The target was an addiction module antidote protein of the HigA family, from an unclassified Hyphomicrobium.

Target sequence: MAMYKSLDGSDAAPLHPGEILRVDILPNLAMTPAELASHLGVPRAALDGLLSERSGITPNLAQRLGLVLGHGAHHWLALQMHYDLWKATEIQPDDIRPISWSRRSRTAHTGHTSAPAQ

Starting nanobody, numbered sequentially along the chain: QVQLVESGGGLVQAGGSLRLSCAASGFTGEIIRVRWYRQAPGKEREWVAAISWSTGRTYYADSVKGRFTISRDNAKNTVYLQMNSLKPEDTAVYYCNVVTRVALLFLVDYWGQGTQVTVSA

Structure prediction before any mutation:
């Protein structure tokens, strides 16, 4: 499986959302990590886990980030999704195969309801 | 097409100096920062230095502070790593890493293929 393609179609790797928040956002907020955690309504340790890249953005945390920092919960969760999909390509299972999708008009109960391969 | 080309590696005696170059081309997004990493045989890749593109601020790992200097040439989209007072433990493959913004909040990085630095005792 090829590497996850970035937004510009290259083989670039997405940064962990924790690095983006730590390096590219937090220094411009004129507040401490403790103050940001207070605004988010989360324990300082939970925010530190994200900032150190030990943990990711959960849907609940994405909602909080969207309310506090803007850009919407979906945007914050999408940062995590891109990273997670990229990380998943580091391990390429070699025993997983596509299945054939088929739906016959008279035999709708075939037992094959998975998404089409490719 | 994004391309990163490192050059300037080689063999040098302890106490000597080398200057590494990283020429970046083909980027359509905003360059945010450029970093140098190194990997010695049997070890994990480690961060060495960084330069912020917008501010010009530089950052260094403790193991290289005072000996290495990262800089940029605005006209050429090129970043340099000046390595002075080299030690045998600086022997590694050195990699250029470029961080770009490709959309709001979305940052990605690119890696060069690396250049070998060997410091003999």

All structures and changes in binding described here came from computation, not from measurement.

The first design combined L104T and L105I in the binder's CDR3. L104 had rested against target H71 and made a backbone hydrogen bond to H75, while L105 had touched H71, H75, W76 and L79. Predicted binding strength was far lower than for the reference, the starting nanobody. No reliable binding geometry emerged. Both new side chains branch close to the backbone and may have fitted this largely helical surface poorly, although their effects could not be separated.

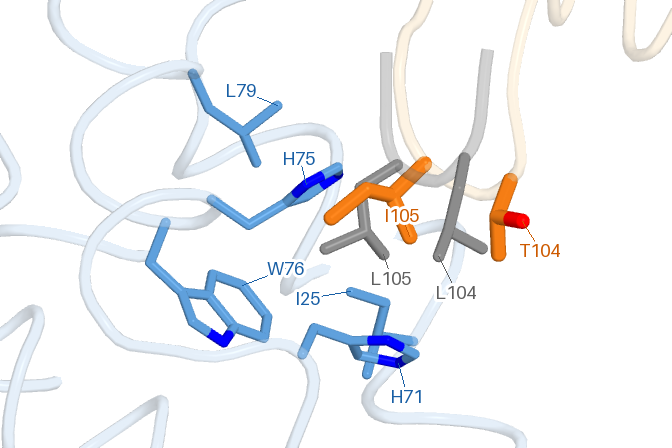
L104T and L105I overlaid on the earlier pose near target H71, H75, W76 and L79, with old side chains in gray, new ones in orange and target residues in blue. These views use one predicted model apiece and draw its polar contacts as dashes; the text follows the consensus of the predictions, so the two can differ.

The next edit was L107F, also in CDR3. The leucine had lain against target L15, I20 and D24, and formed a main-chain hydrogen bond with L15. Upon this edit, the complex was predicted to form far less readily. The variant could not be placed with confidence, suggesting that a rigid aromatic ring did not suit the space leucine had filled.

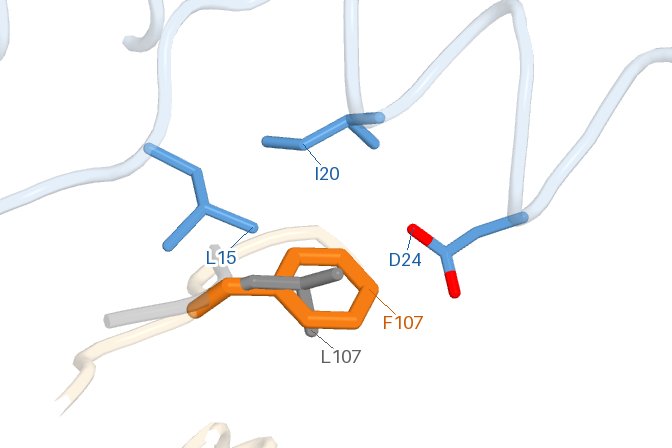
L107F overlaid on the earlier pose beside target L15, I20 and D24.

R33A, L105D and V108Y were then combined. Binder R33, in CDR1, had formed salt bridges with target E19 and D24 and touched V23; L105 had occupied the patch around W76, and V108 had contacted A12, A13 and P14. When these edits were introduced, modelled binding declined sharply. The binder's position was unresolved. Lost salt bridges and a carboxylate against a hydrophobic patch were both plausible causes.

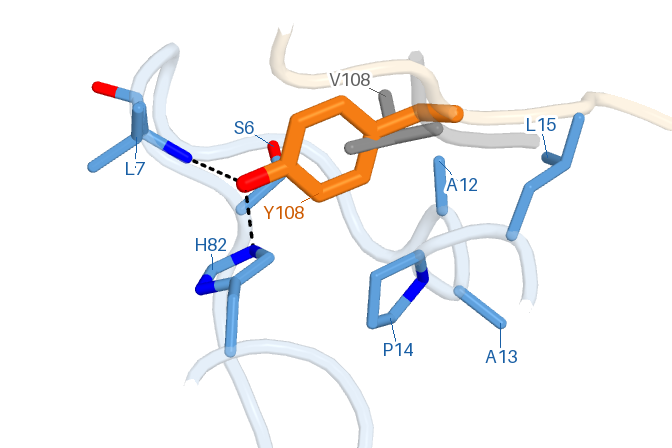
V108Y, one of this design's edits, with target A12, A13, P14 and L15.

R33E alone reversed the charge of the arginine that had paired with target E19 and D24. With this edit, the expected affinity fell steeply. No dependable pose was found, probably because the glutamate was repelled by those two acidic residues.

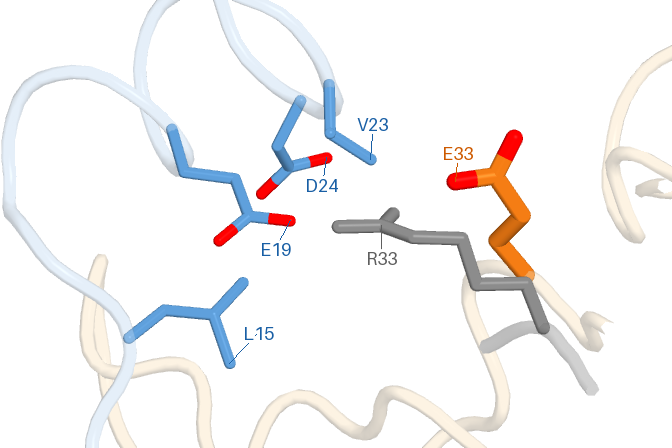
R33E with target L15, E19, V23 and D24.

V108Y was next made on its own, replacing the valine that had lain along the target strand at A12, A13 and P14. Computed binding strength seemed level with the reference, which was retained. Tyrosine touched the same residues, so its extra bulk apparently found room without adding anything useful. This pointed to R33A, L105D or both as the source of the earlier loss.

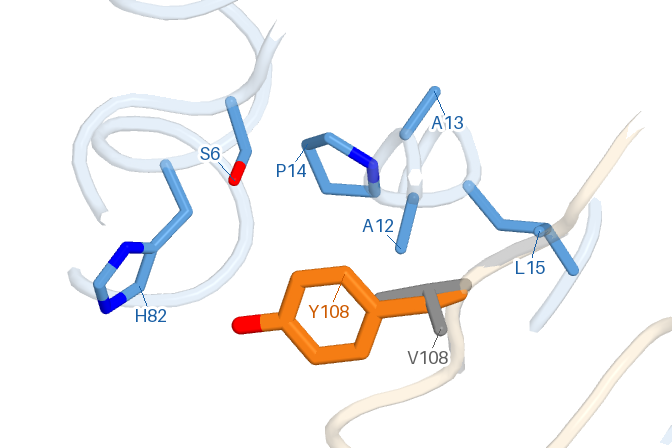
V108Y with target A12, A13, P14 and H82.

Another design carried A103G, L105M and L107W, all in CDR3. Binder A103 had made no lasting contact, whereas L105 had met target H71, H75, W76 and L79, and L107 had met L15, I20 and D24. Upon these edits, the modelled complex formed much less readily. Its arrangement was uncertain. Tryptophan may have crowded the site as phenylalanine seemed to, but the other edits could also have contributed.

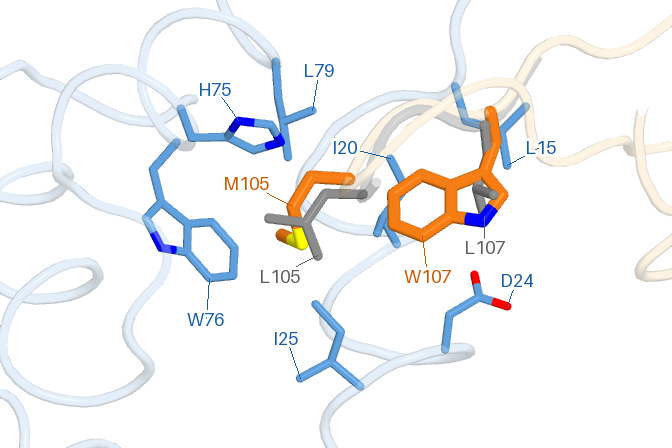
L105M and L107W overlaid on the earlier pose near target L15, I20, D24, W76 and L79.

D109G removed a CDR3 side chain from a residue that had touched target L15 and hydrogen-bonded, backbone to backbone, with A13. When it was introduced, predicted binding improved, and this design became the reference. Glycine kept the hydrogen bond but gave up the L15 contact, while binder F106 exchanged target A78 for P14. Shedding a charged side chain beside a leucine may have let the loop settle more comfortably against the strand.

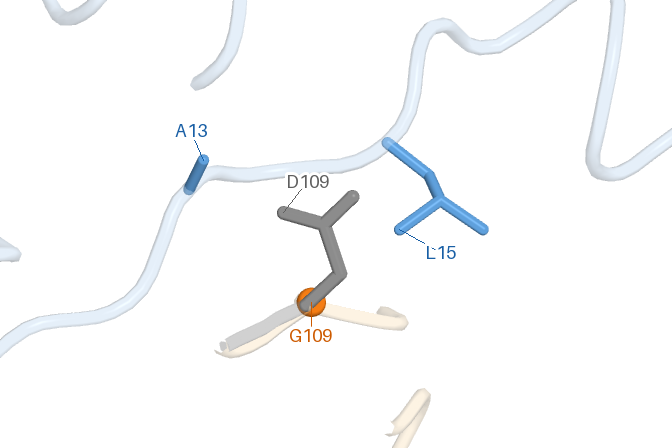
D109G with target A13 and L15.

G29N and L104I were added to this reference. Binder G29, in CDR1, had no steady partner, and L104 by now touched only target H71. With these edits, the computed affinity rose, and both were carried forward. I104 reached H75 as well as H71, N29 made no regular contact, and binder V108 lost its contact with target P14. Better packing against the histidines was a possible explanation, though neither edit was tested alone. Branching near the backbone was evidently tolerable at 104.

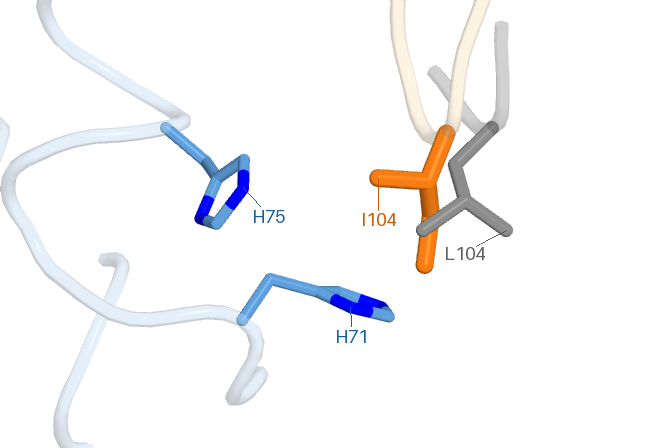
L104I with target H71 and H75.

I104E, L105G and Y110S followed. In the reference, I104 had contacted target H71 and H75, L105 had contacted H71, W76 and L79, and Y110 had rested on A12. Predicted binding strength was far below that of the reference. No trustworthy complex was obtained, plausibly because the edits together stripped much of the nonpolar surface from CDR3.

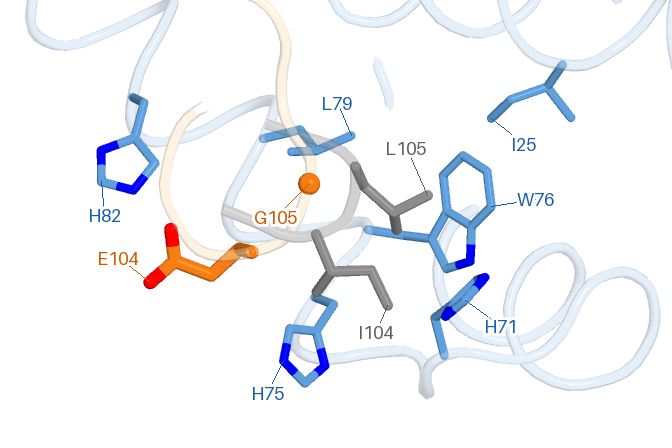
I104E and L105G overlaid on the earlier pose near target H71, H75, W76 and L79.

The next design joined R33W with S54K in CDR2 and T100V in CDR3. Binder R33 had bridged target E19 and D24 and touched V23, while S54 and T100 had no persistent contacts. Upon these edits, the complex was predicted to form more readily, and all three entered the reference. W33 kept only the V23 contact, and neither K54 nor V100 engaged the target steadily. However, binder R101 gained a salt bridge with target D24, and binder L105 regained H75. Arginine at 33 was therefore dispensable in this setting, perhaps because R101 took over part of its role while tryptophan covered V23. No single edit could be credited.

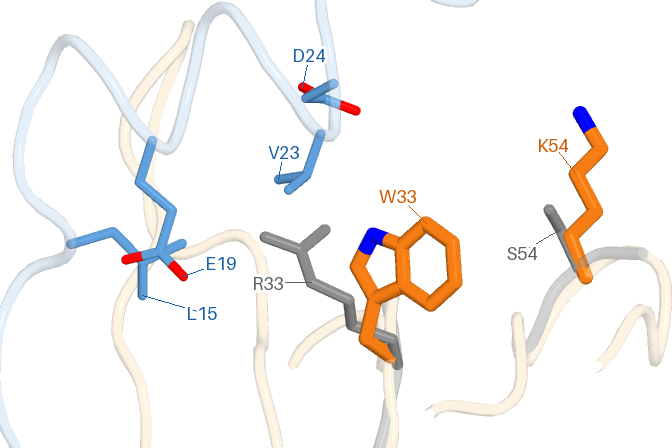
R33W and S54K, shown with target L15, E19, V23 and D24.

F106P and G109W were then made together. Binder F106 had nestled against target P14, L79 and H82, and G109 had supplied the backbone bond to A13. When the pair was introduced, expected binding declined greatly. The model gave no convincing placement. Proline would remove an aromatic contact and constrain the loop, while tryptophan might obstruct the close approach to the strand.

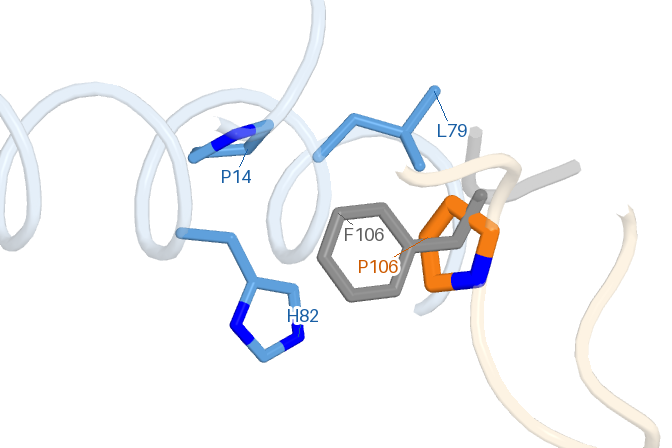
F106P overlaid on the earlier pose beside target P14, L79 and H82.

Another design combined R35W, G109I and Y110L. Binder R35, in CDR1, had formed a salt bridge with target E19, G109 had bonded to A13, and Y110 had touched A12. With these edits, the modelled affinity fell sharply. The pose was again undetermined. Loss of the charge pair or renewed bulk at 109 could have been responsible, and a contribution from Y110L was not excluded.

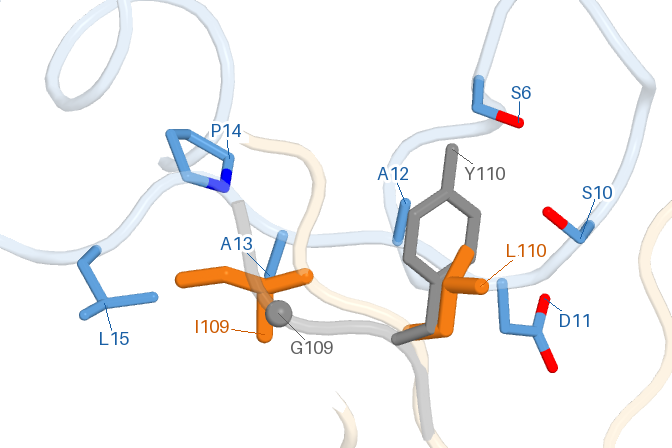
G109I and Y110L overlaid on the earlier pose near target A12, A13, P14 and L15.

R35Y was paired with V108I. The arginine had been the partner of target E19, whereas the valine only grazed A12, A13, P14 and L15. Computed binding strength seemed far lower than for the reference. No firm binding mode emerged. Since position 108 had accepted tyrosine in an earlier background, the lost salt bridge was the likelier cause.

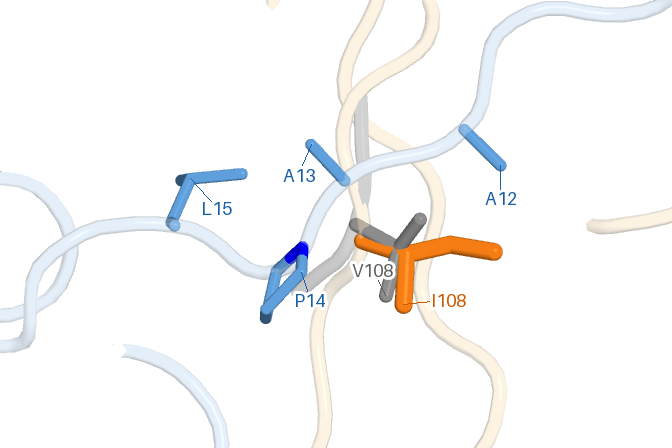
V108I with target A12, A13, P14 and L15.

L107S shortened the side chain that had sat among target L15, I20 and D24. Upon this edit, the complex was expected to form far less readily. The binder could not be positioned reliably. Serine could in principle keep the backbone bond to L15, so the loss of hydrophobic filling probably mattered.

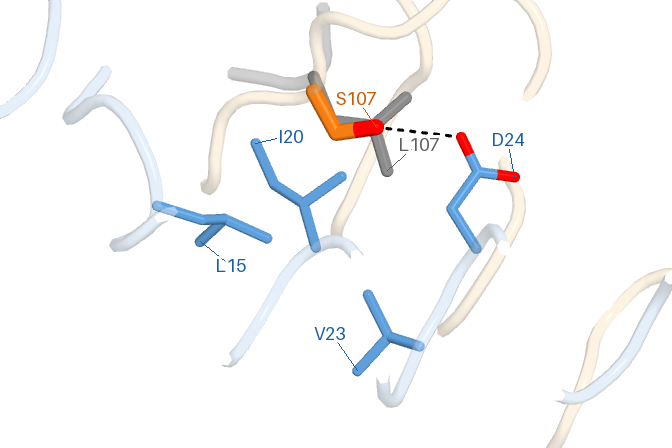
L107S with target L15, I20, V23 and D24.

I32F, F106D and L107F came next. Binder I32, in CDR1, had only brushed target D24; F106 had contacted P14, L79 and H82, and L107 had contacted L15, I20 and D24. When these edits were introduced, predicted binding declined steeply. No credible pose resulted. L107F had already been damaging alone, and aspartate at 106 may have added the cost of placing a charge against nonpolar residues.

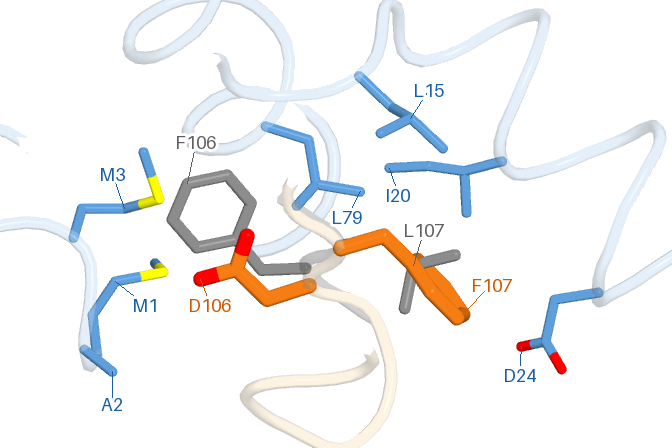
F106D and L107F with target L15, I20, D24 and L79.

I104P and L107V altered the residues that had lain against target H71 and H75 and against L15, I20 and D24, respectively. With these edits, the computed affinity fell far below that of the reference. P104 scarcely reached H71, and V107 kept I20 and D24 but lost both the packing and the backbone bond with L15. Binder L105 also left target L79. A shorter side chain at 107 and a stiffer backbone at 104 may together have loosened the loop.

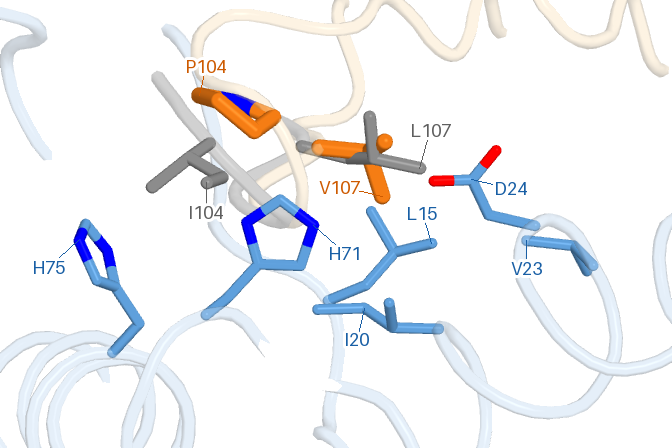
I104P and L107V with target L15, I20, D24, H71 and H75.

The best design overall carried G29N, R33W, S54K, T100V, L104I and D109G. It was predicted to bind far better than the starting nanobody, although confidence in its modelled interface was only moderate.

Final sequence: QVQLVESGGGLVQAGGSLRLSCAASGFTNEIIWVRWYRQAPGKEREWVAAISWKTGRTYYADSVKGRFTISRDNAKNTVYLQMNSLKPEDTAVYYCNVVVRVAILFLVGYWGQGTQVTVSA

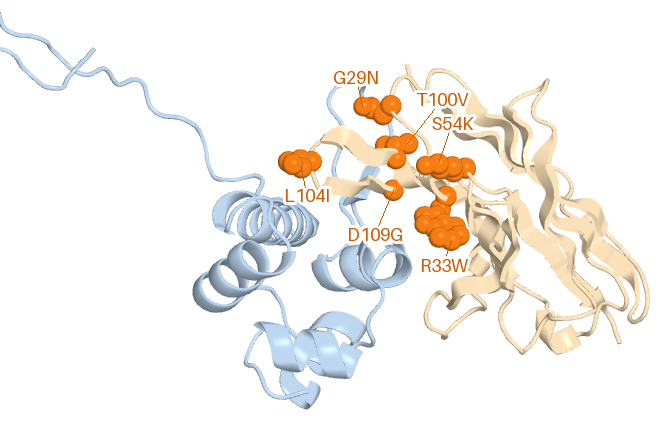
The final complex, with the target in pale blue, the binder in pale orange and side chains that differ from the start as orange spheres.

Taken together, the predictions favored a hydrophobic CDR3, with binder I104, L105 and F106 covering the target surface from H71 to H82, and V99 and L107 meeting target L15. Leucine seemed best sized for position 107, where both phenylalanine and serine were costly on their own. Glycine was preferred at 109, preserving the backbone bond to target A13, while position 108 appeared more permissive. Binder Y110 on target A12, and hydrogen bonds from framework V2 and W111 to target D8 and D11, completed this edge. The target's acidic E19 and D24 were matched by binder R35 and R101, with W33 against target V23. The predictions argued against a negative charge at 33 and, less directly because the edits came in combination, against aromatic replacements for R35, bulk at 109, and acidic residues, glycine or proline across positions 104 to 106.